# Fitting a minibinder to an acidic helical surface of Adf-1

A protein surface rich in carboxylates is comfortable in water, and a binder must compensate for the water it displaces. This site on transcription factor Adf-1 from Eumeta variegata posed that problem, mixing acidic side chains with an aromatic ring and a few small nonpolar groups. All structures and binding outcomes described here were computed from models of the complex, and none was measured.

Target sequence, possibly one domain of the protein: MTDDLIELVRQRKVIYDSKCKDYKDHFMRNAAWEEIAEILEQPVNKCKDDWAKLRNAFASALKRRRNKKSGQAAAALVPWKYEESLSFLLPYMECRSTKQM

Starting 92-residue minibinder: SPNEEFKKVRRELREYIARLKEAGASEERIDRTWEALNKIGQAKYEIRQRYKEAEKKGDKKEMEKLDAEARRLIRILQLLVDGKLEEAEKLL

Predicted complex (target, then binder):
């Protein structure tokens, strides 16, 4: 279920791509979430809440990784379970890093 | 099946809302239509949860009641597709 939500959001740029022209469009966003809710057989608000939790957890995981980047500490850090599957969010995260990786 | 019919009419409603936006319908009417769809979606989810519980208990009377409730939601969806927003809202 969580993996299904992640993949369905990934397929719908209007939800996460702030550069998408439809990003602020109420109709396009409502349509995207309604479709996800239909596929998952879950209420729209639950899908949105679950996504918000995932996005917040991903941001926290990224912050922990940045704070632990002192070589040896970073090598010992266990990645959060969904870190790889959520990596498509990296270009859109509010990141303080100035490095191009 | 009633579940397939629900999905079909739900999709028709999304297309109808798109046409409302293209035709310049008021934002208020578009928002009310989305809100009605969200309420129906919540009700459908609750019916499904109760149906699973009734199915585990073999409660066929409850299952039949819940099927009737789901068919009622399909009728409300159809009212929305037909542009009868106020009638649909009275039933929700």
């Amino acid at each position: 279920m969580t993996d299904d939500l992640i993949e369905l959001v990934r397929q719908r740029k209007v939800i996460y791509d702030s550069k998408c022209k439809d990003y602020k469009d109420h109709f396009m966003r409502n349509a995207a979430w309604e479709e996800i809710a239909e596929i998952l057989e879950q209420p729209v608000n639950k899908c949105k809440d679950d996504w918000a939790k995932l996005r917040n957890a991903f941001a926290s995981a990224l912050k922990r990784r940045r704070n632990k980047k002192s070589g040896q500490a970073a090598a010992a850090l266990v990645p959060w379970k969904y870190e790889e599957s959520l990596s498509f969010l990296l270009p859109y995260m509010e990141c303080r890093s100035t490095k191009q990786m | 099946s009633p579940n397939e019919e629900f999905k079909k009419v739900r999709r028709e409603l999304r297309e109808y809302i798109a046409r409302l936006k293209e035709a310049g319908a008021s934002e208020e009417r578009i928002d009310r239509t989305w809100e009605a769809l969200n309420k129906i979606g919540q009700a459908k989810y609750e019916i499904r949860q109760r149906y699973k519980e009734a199915e585990k208990k073999g409660d066929k009377k409850e299952m039949e009641k819940l099927d009737a409730e789901a068919r009622r939601l399909i009728r409300i969806l159809q009212l929305l597709v037909d542009g009868k927003l106020e009638e649909a809202e009275k039933l929700l």

In helix 1 of the starting binder, Arg10, Arg11, Arg14 and Lys21 paired with target acids, while Ile17 and Ala18 lay against target Phe27. In helix 2, Trp34 rested across target Phe27, Asn30, Ala31 and Glu34, and binder Gln42, Tyr45 and Arg48 met a target loop. Each design was made from the best one so far, called the template, and compared with it.

## The Pro43 loop and the neighboring glutamates

Predicted binding by the Tyr45→Leu design trailed that of the template. Binder Tyr45, in helix 2, had rested on target Pro43, whereas the leucine design could not be placed confidently on the target. Aromatic faces pair well with proline rings, so a smaller, branched side chain may have been a poor replacement.

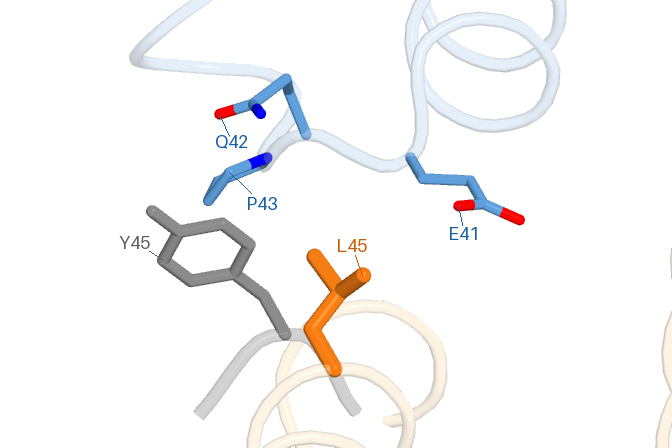
Binder Tyr45→Leu beside target Glu41, Gln42 and Pro43, with the old side chain gray, the new one orange and target residues blue. Here and below, any dashes link polar atoms that lie close in one sampled model; only those that persist from model to model count as bonds in the text.

Under Arg14→Glu and Glu27→Gln, modeled binding was worse. Arg14 in helix 1 had formed salt bridges with target Glu34 and Glu38, while Glu27 in helix 2 only grazed target His26. No reliable complex emerged. Repulsion between the new glutamate and the target's acids was a plausible cause, although the substitutions were not separated.

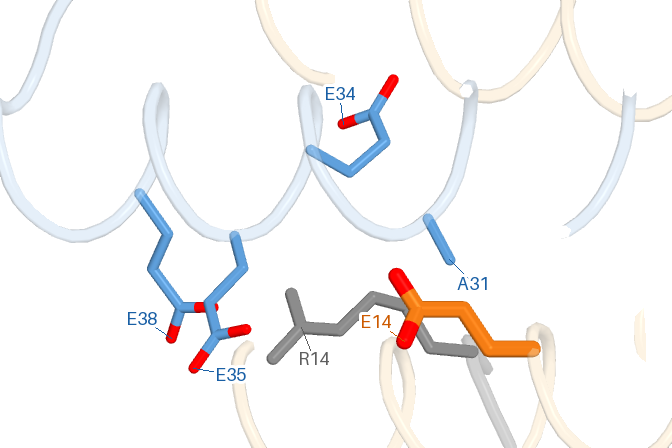
Binder Arg14→Glu with target Ala31, Glu34, Glu35 and Glu38.

The next design modeled was Lys7→Ile, and it appeared to impair binding. Lys7, early in helix 1, had only brushed target Glu38 and Glu41, and the isoleucine's contacts were uncertain. Opposite charges attract even without a close salt bridge, which may have made the lysine useful.

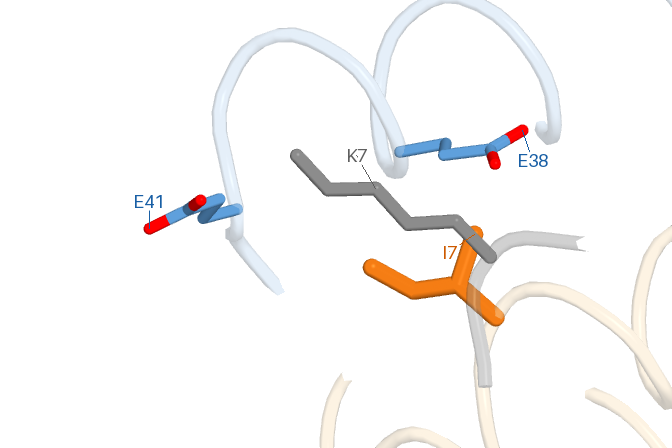
Binder Lys7→Ile near target Glu38 and Glu41.

The binder bearing Arg11→Tyr and Tyr45→Met was predicted to stick less well than the template. It gave up the charge that paired Arg11 in helix 1 with target Glu38, along with the ring that lay on target Pro43. With no dependable structure for the new complex, either loss could have been responsible.

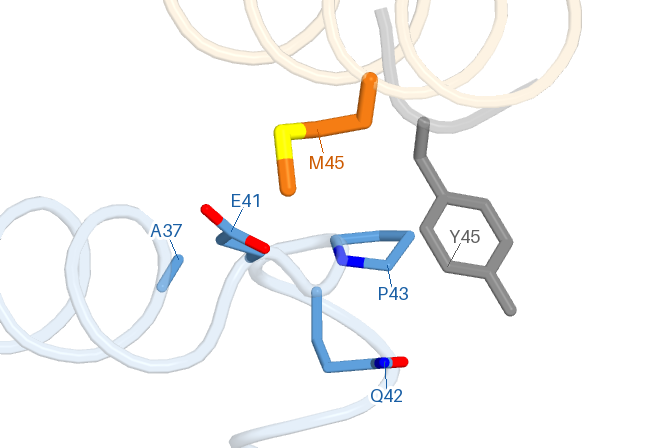
Binder Tyr45→Met with target Ala37, Glu41, Gln42 and Pro43.

## Target Phe27 and the edges of the site

Ile17→Thr likely made a poorer binder than the template, according to the prediction. Ile17 in helix 1 had pressed against target Phe27, and the threonine design found no well-defined position. Threonine keeps isoleucine's branching but is smaller and carries a hydroxyl, so it probably offered the ring too little nonpolar surface.

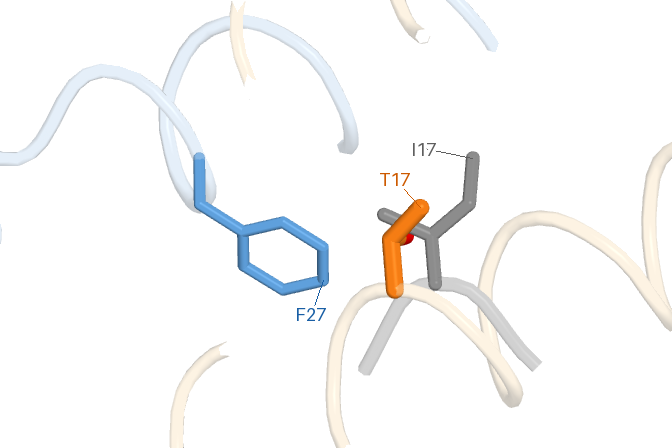
Binder Ile17→Thr beside target Phe27.

Computed binding by the design with Gln42→Tyr and Arg48→Leu fell short of the template's. In binder helix 2, Gln42 had touched target Pro43, and Arg48 had formed a salt bridge with target Glu41. The new arrangement was unresolved. Leucine cannot form that ion pair, but the bulkier tyrosine may also have contributed.

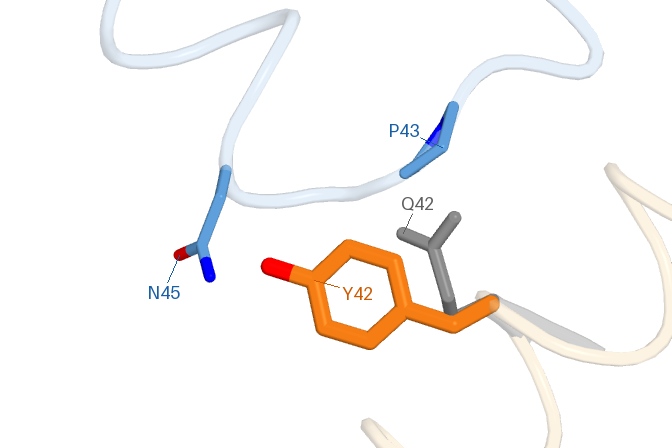
Binder Gln42→Tyr, laid onto the template's pose, with target Pro43 and Asn45.

Under Asn3→Asp, predicted binding was worse. Asn3, at the start of helix 1, had no persistent contact with the target, and the new design gave no trustworthy complex, so the contacts did not explain the result. Added negative charge near an acidic surface was one possible cause.

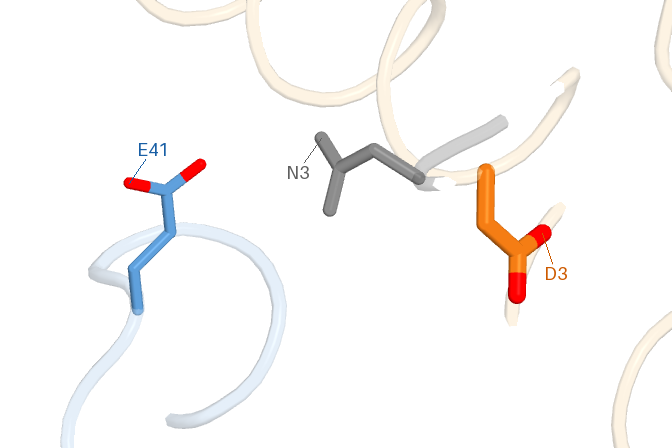
Binder Asn3→Asp with target Glu41.

When Ile17→Tyr was modeled, it appeared to weaken binding. The isoleucine's contact with target Phe27 gave way to an uncertain placement of the binder. An aromatic partner does not guarantee ring stacking: tyrosine may have been too large here or, like threonine, too polar.

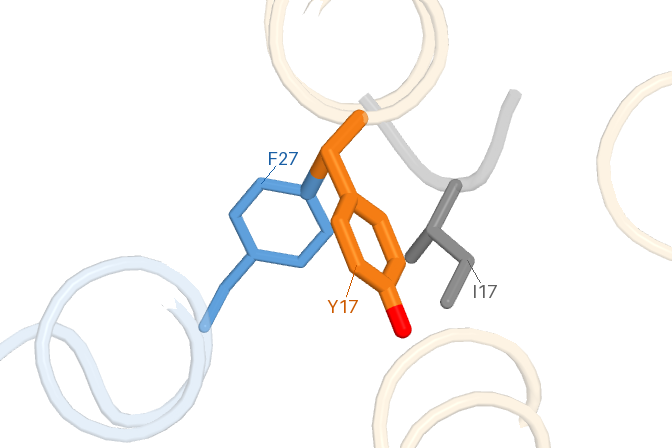
Binder Ile17→Tyr beside target Phe27.

The binder carrying Lys7→Glu and Arg11→Phe was expected to hold the target less well than the template. These substitutions reversed a charge near target Glu38 and Glu41 and removed the arginine paired with Glu38. Their new contacts could not be established, but a less positive helix 1 plausibly suited this acidic patch poorly.

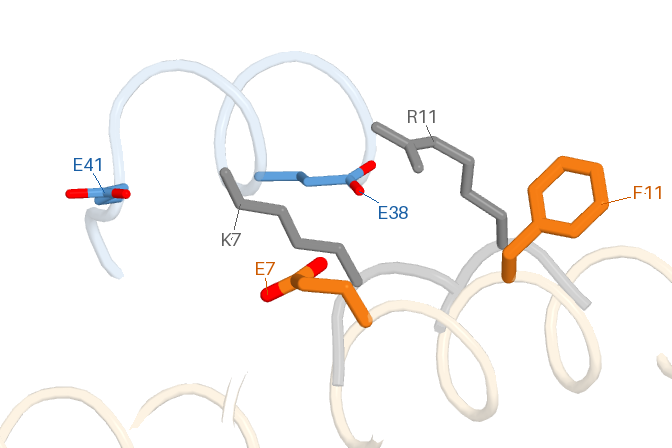
Binder Lys7→Glu and Arg11→Phe with target Glu38 and Glu41.

Glu27→Phe with Tyr45→Glu gave what was predicted to be a far poorer binder than the template. Binder Glu27 had skimmed target His26 and Tyr45 had covered target Pro43, but no convincing complex remained. Trading that ring for a carboxylate near target Glu41 could have combined lost packing with repulsion, though the phenylalanine's share was unknown.

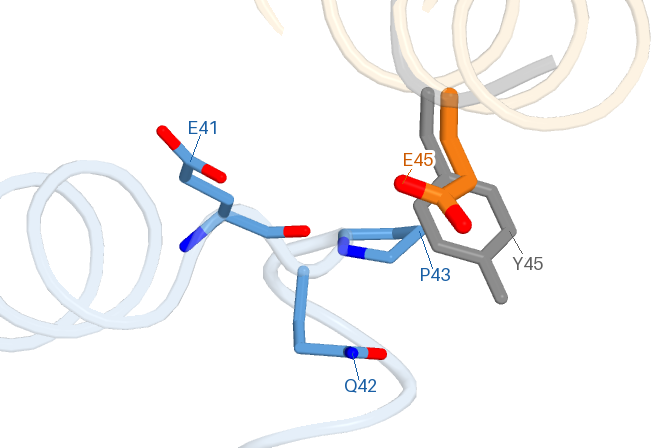
Binder Tyr45→Glu, laid onto the template's pose, with target Glu41, Gln42 and Pro43.

Modeled binding by the Arg14→Tyr and Arg48→Asn design lagged behind that of the template. The arginines had formed salt bridges with target Glu34, Glu38 and Glu41, and the design lacking them had no clear binding orientation. Tyrosine and asparagine can donate hydrogen bonds, but they presumably could not replace the attraction of a full charge.

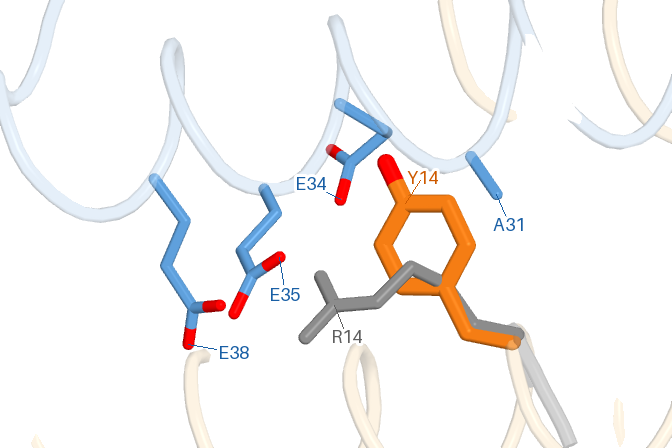
Binder Arg14→Tyr, laid onto the template's pose, with target Ala31, Glu34, Glu35 and Glu38.

Under Arg48→Tyr alone, computed binding was worse. The charge that paired with target Glu41 was gone, and the tyrosine could not be located reliably. This design isolated binder position 48 and, in agreement with the leucine and asparagine designs, suggested that its positive charge mattered. The starting sequence remained the template.

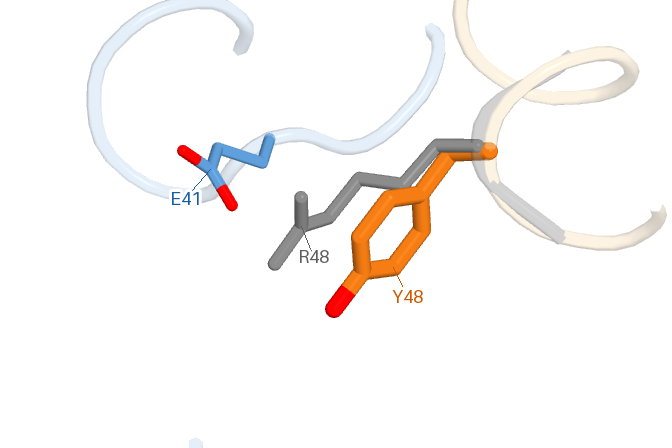
Binder Arg48→Tyr, laid onto the template's pose, with target Glu41.

## The surface from target Phe27 to Lys48

The substitution modeled next was Asn38→Trp, and it appeared to enhance binding. Asn38 in helix 2 had scarcely reached target Val44. The tryptophan lay against target Asn30, Val44 and Lys48 and formed a hydrogen bond with target Glu34. An indole offers both a broad surface and an NH donor, which probably suited this underfilled, partly polar spot. This design became the template.

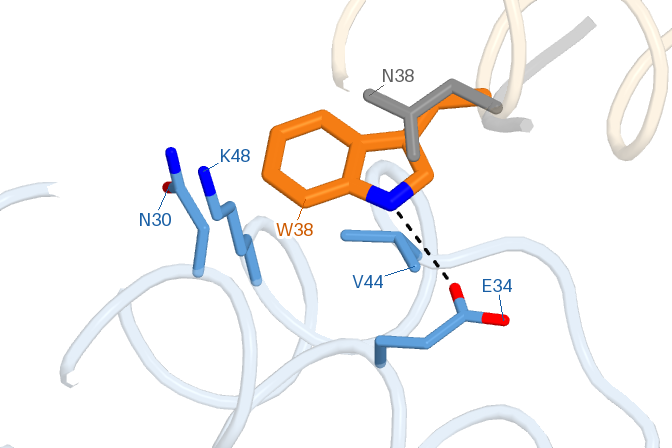
Binder Asn38→Trp among target Asn30, Glu34, Val44 and Lys48.

The binder bearing Ala18→Leu was predicted to stick better than the template. Both side chains touched target Phe27 from helix 1, but leucine's greater reach probably covered more of the ring. The gain came even though binder Glu27 lost its packing against target His26, and Leu18 was carried forward.

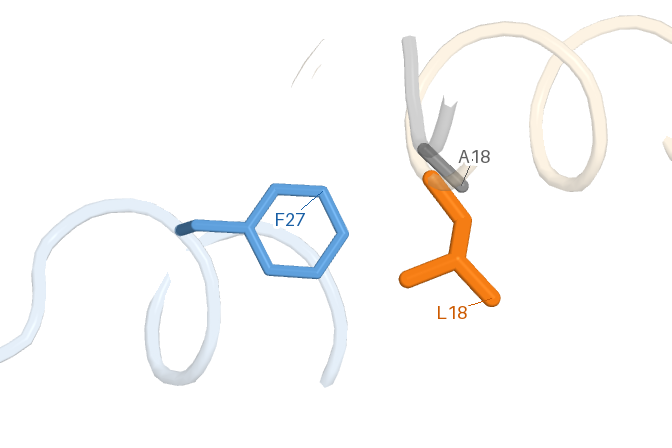
Binder Ala18→Leu beside target Phe27.

Leu37→Phe likely made a far poorer binder than the template, by the computed comparison. This helix 2 position leaned on target Glu34 both before and after, so the contacts did not account for the large drop. A rigid ring may have fitted badly where binder Trp34 and Trp38 already met the same glutamate. Leu37 was retained.

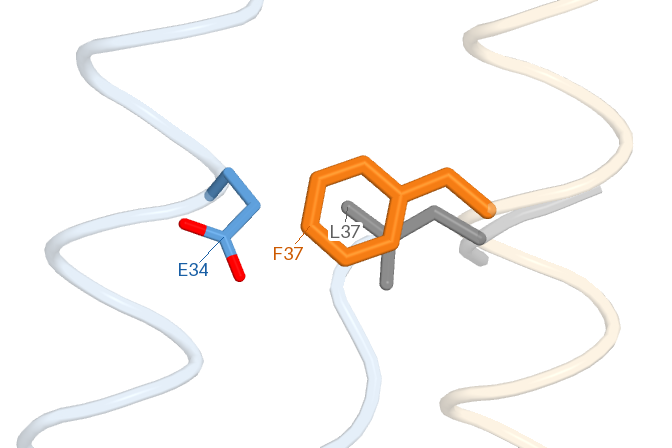
Binder Leu37→Phe beside target Glu34.

## Along binder helix 1

Predicted binding by the design with Arg10→Lys and Ile17→Leu surpassed that of the template. Lys10 kept the salt bridge to target Glu34 but lacked the arginine's packing against target Glu38. Leu17 stayed on target Phe27, and binder Glu27 regained its contact with target His26. Unlike threonine or tyrosine, leucine preserved the size and aliphatic character of position 17, which may explain why it was accommodated. Neither substitution could be credited alone, and both entered the template.

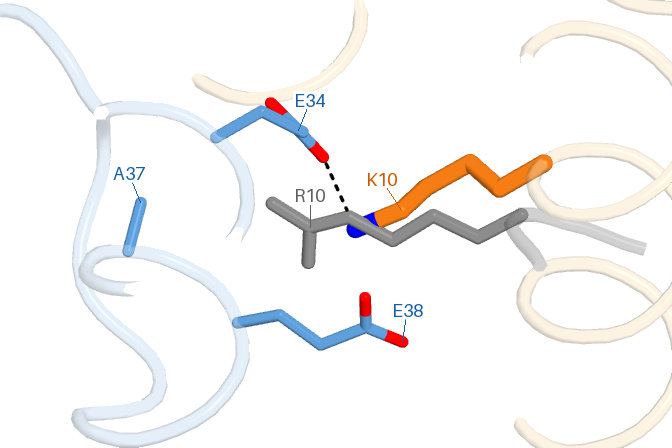
Binder Arg10→Lys with target Glu34, Ala37 and Glu38.

Under Arg14→Lys and Lys21→Arg, modeled binding was better. Lys14 formed a salt bridge with target Glu38, as Arg14 had in the template. Arg21, like the lysine before it, paired with target Asp25 and lay against target Phe27. The unchanged partners left the gain unexplained, although a flat guanidinium group can sit well on an aromatic ring. Both substitutions were kept.

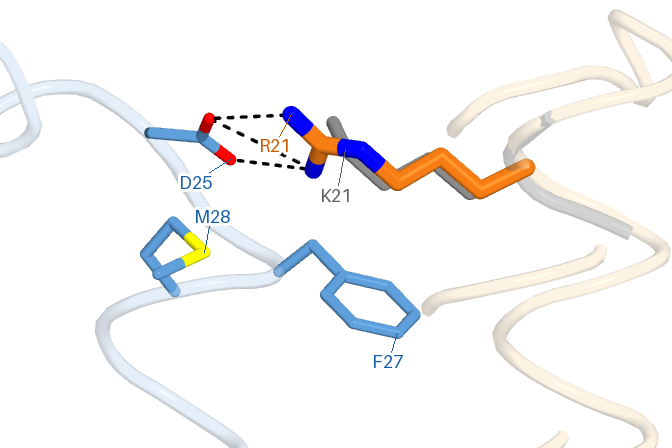
Binder Lys21→Arg with target Asp25, Phe27 and Met28.

## The whole interface

That last design was the best overall, combining Arg10→Lys, Arg14→Lys, Ile17→Leu, Ala18→Leu, Lys21→Arg and Asn38→Trp. Its predicted binding was far better than that of the starting binder, and its interface was modeled with confidence.

Final sequence: SPNEEFKKVKRELKEYLLRLREAGASEERIDRTWEALWKIGQAKYEIRQRYKEAEKKGDKKEMEKLDAEARRLIRILQLLVDGKLEEAEKLL

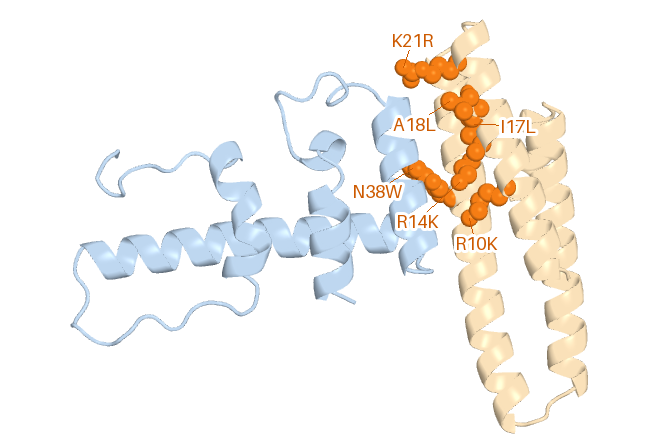
The final complex, with the target pale blue, the binder pale orange and side chains that differ from the start as orange spheres.

The predictions favored positive charges facing the target's acids: binder Lys10 and Lys14 at the Glu34 and Glu38 patch, Arg21 at Asp25, and Arg48 at Glu41. Around target Phe27, they favored medium-sized aliphatic side chains at binder positions 17 and 18, alongside Ile30 and Trp34. In helix 2, they preferred tryptophan at 38 for packing and hydrogen bonding, leucine at 37, and tyrosine at 45 against target Pro43. Binder Glu27 and Asp31 also formed hydrogen bonds with target His26 in the final model, though their value was never isolated.

The predictions argued against removing positive charge from the binding face, adding acids near the target's glutamates, putting threonine or tyrosine at binder position 17, or putting phenylalanine at 37. Most of those warnings came from designs without a reliable complex, so their causes remained inferences. Overall, the models favored a binder that kept its charges complementary to the target while adding nonpolar surface beside target Phe27 and Val44.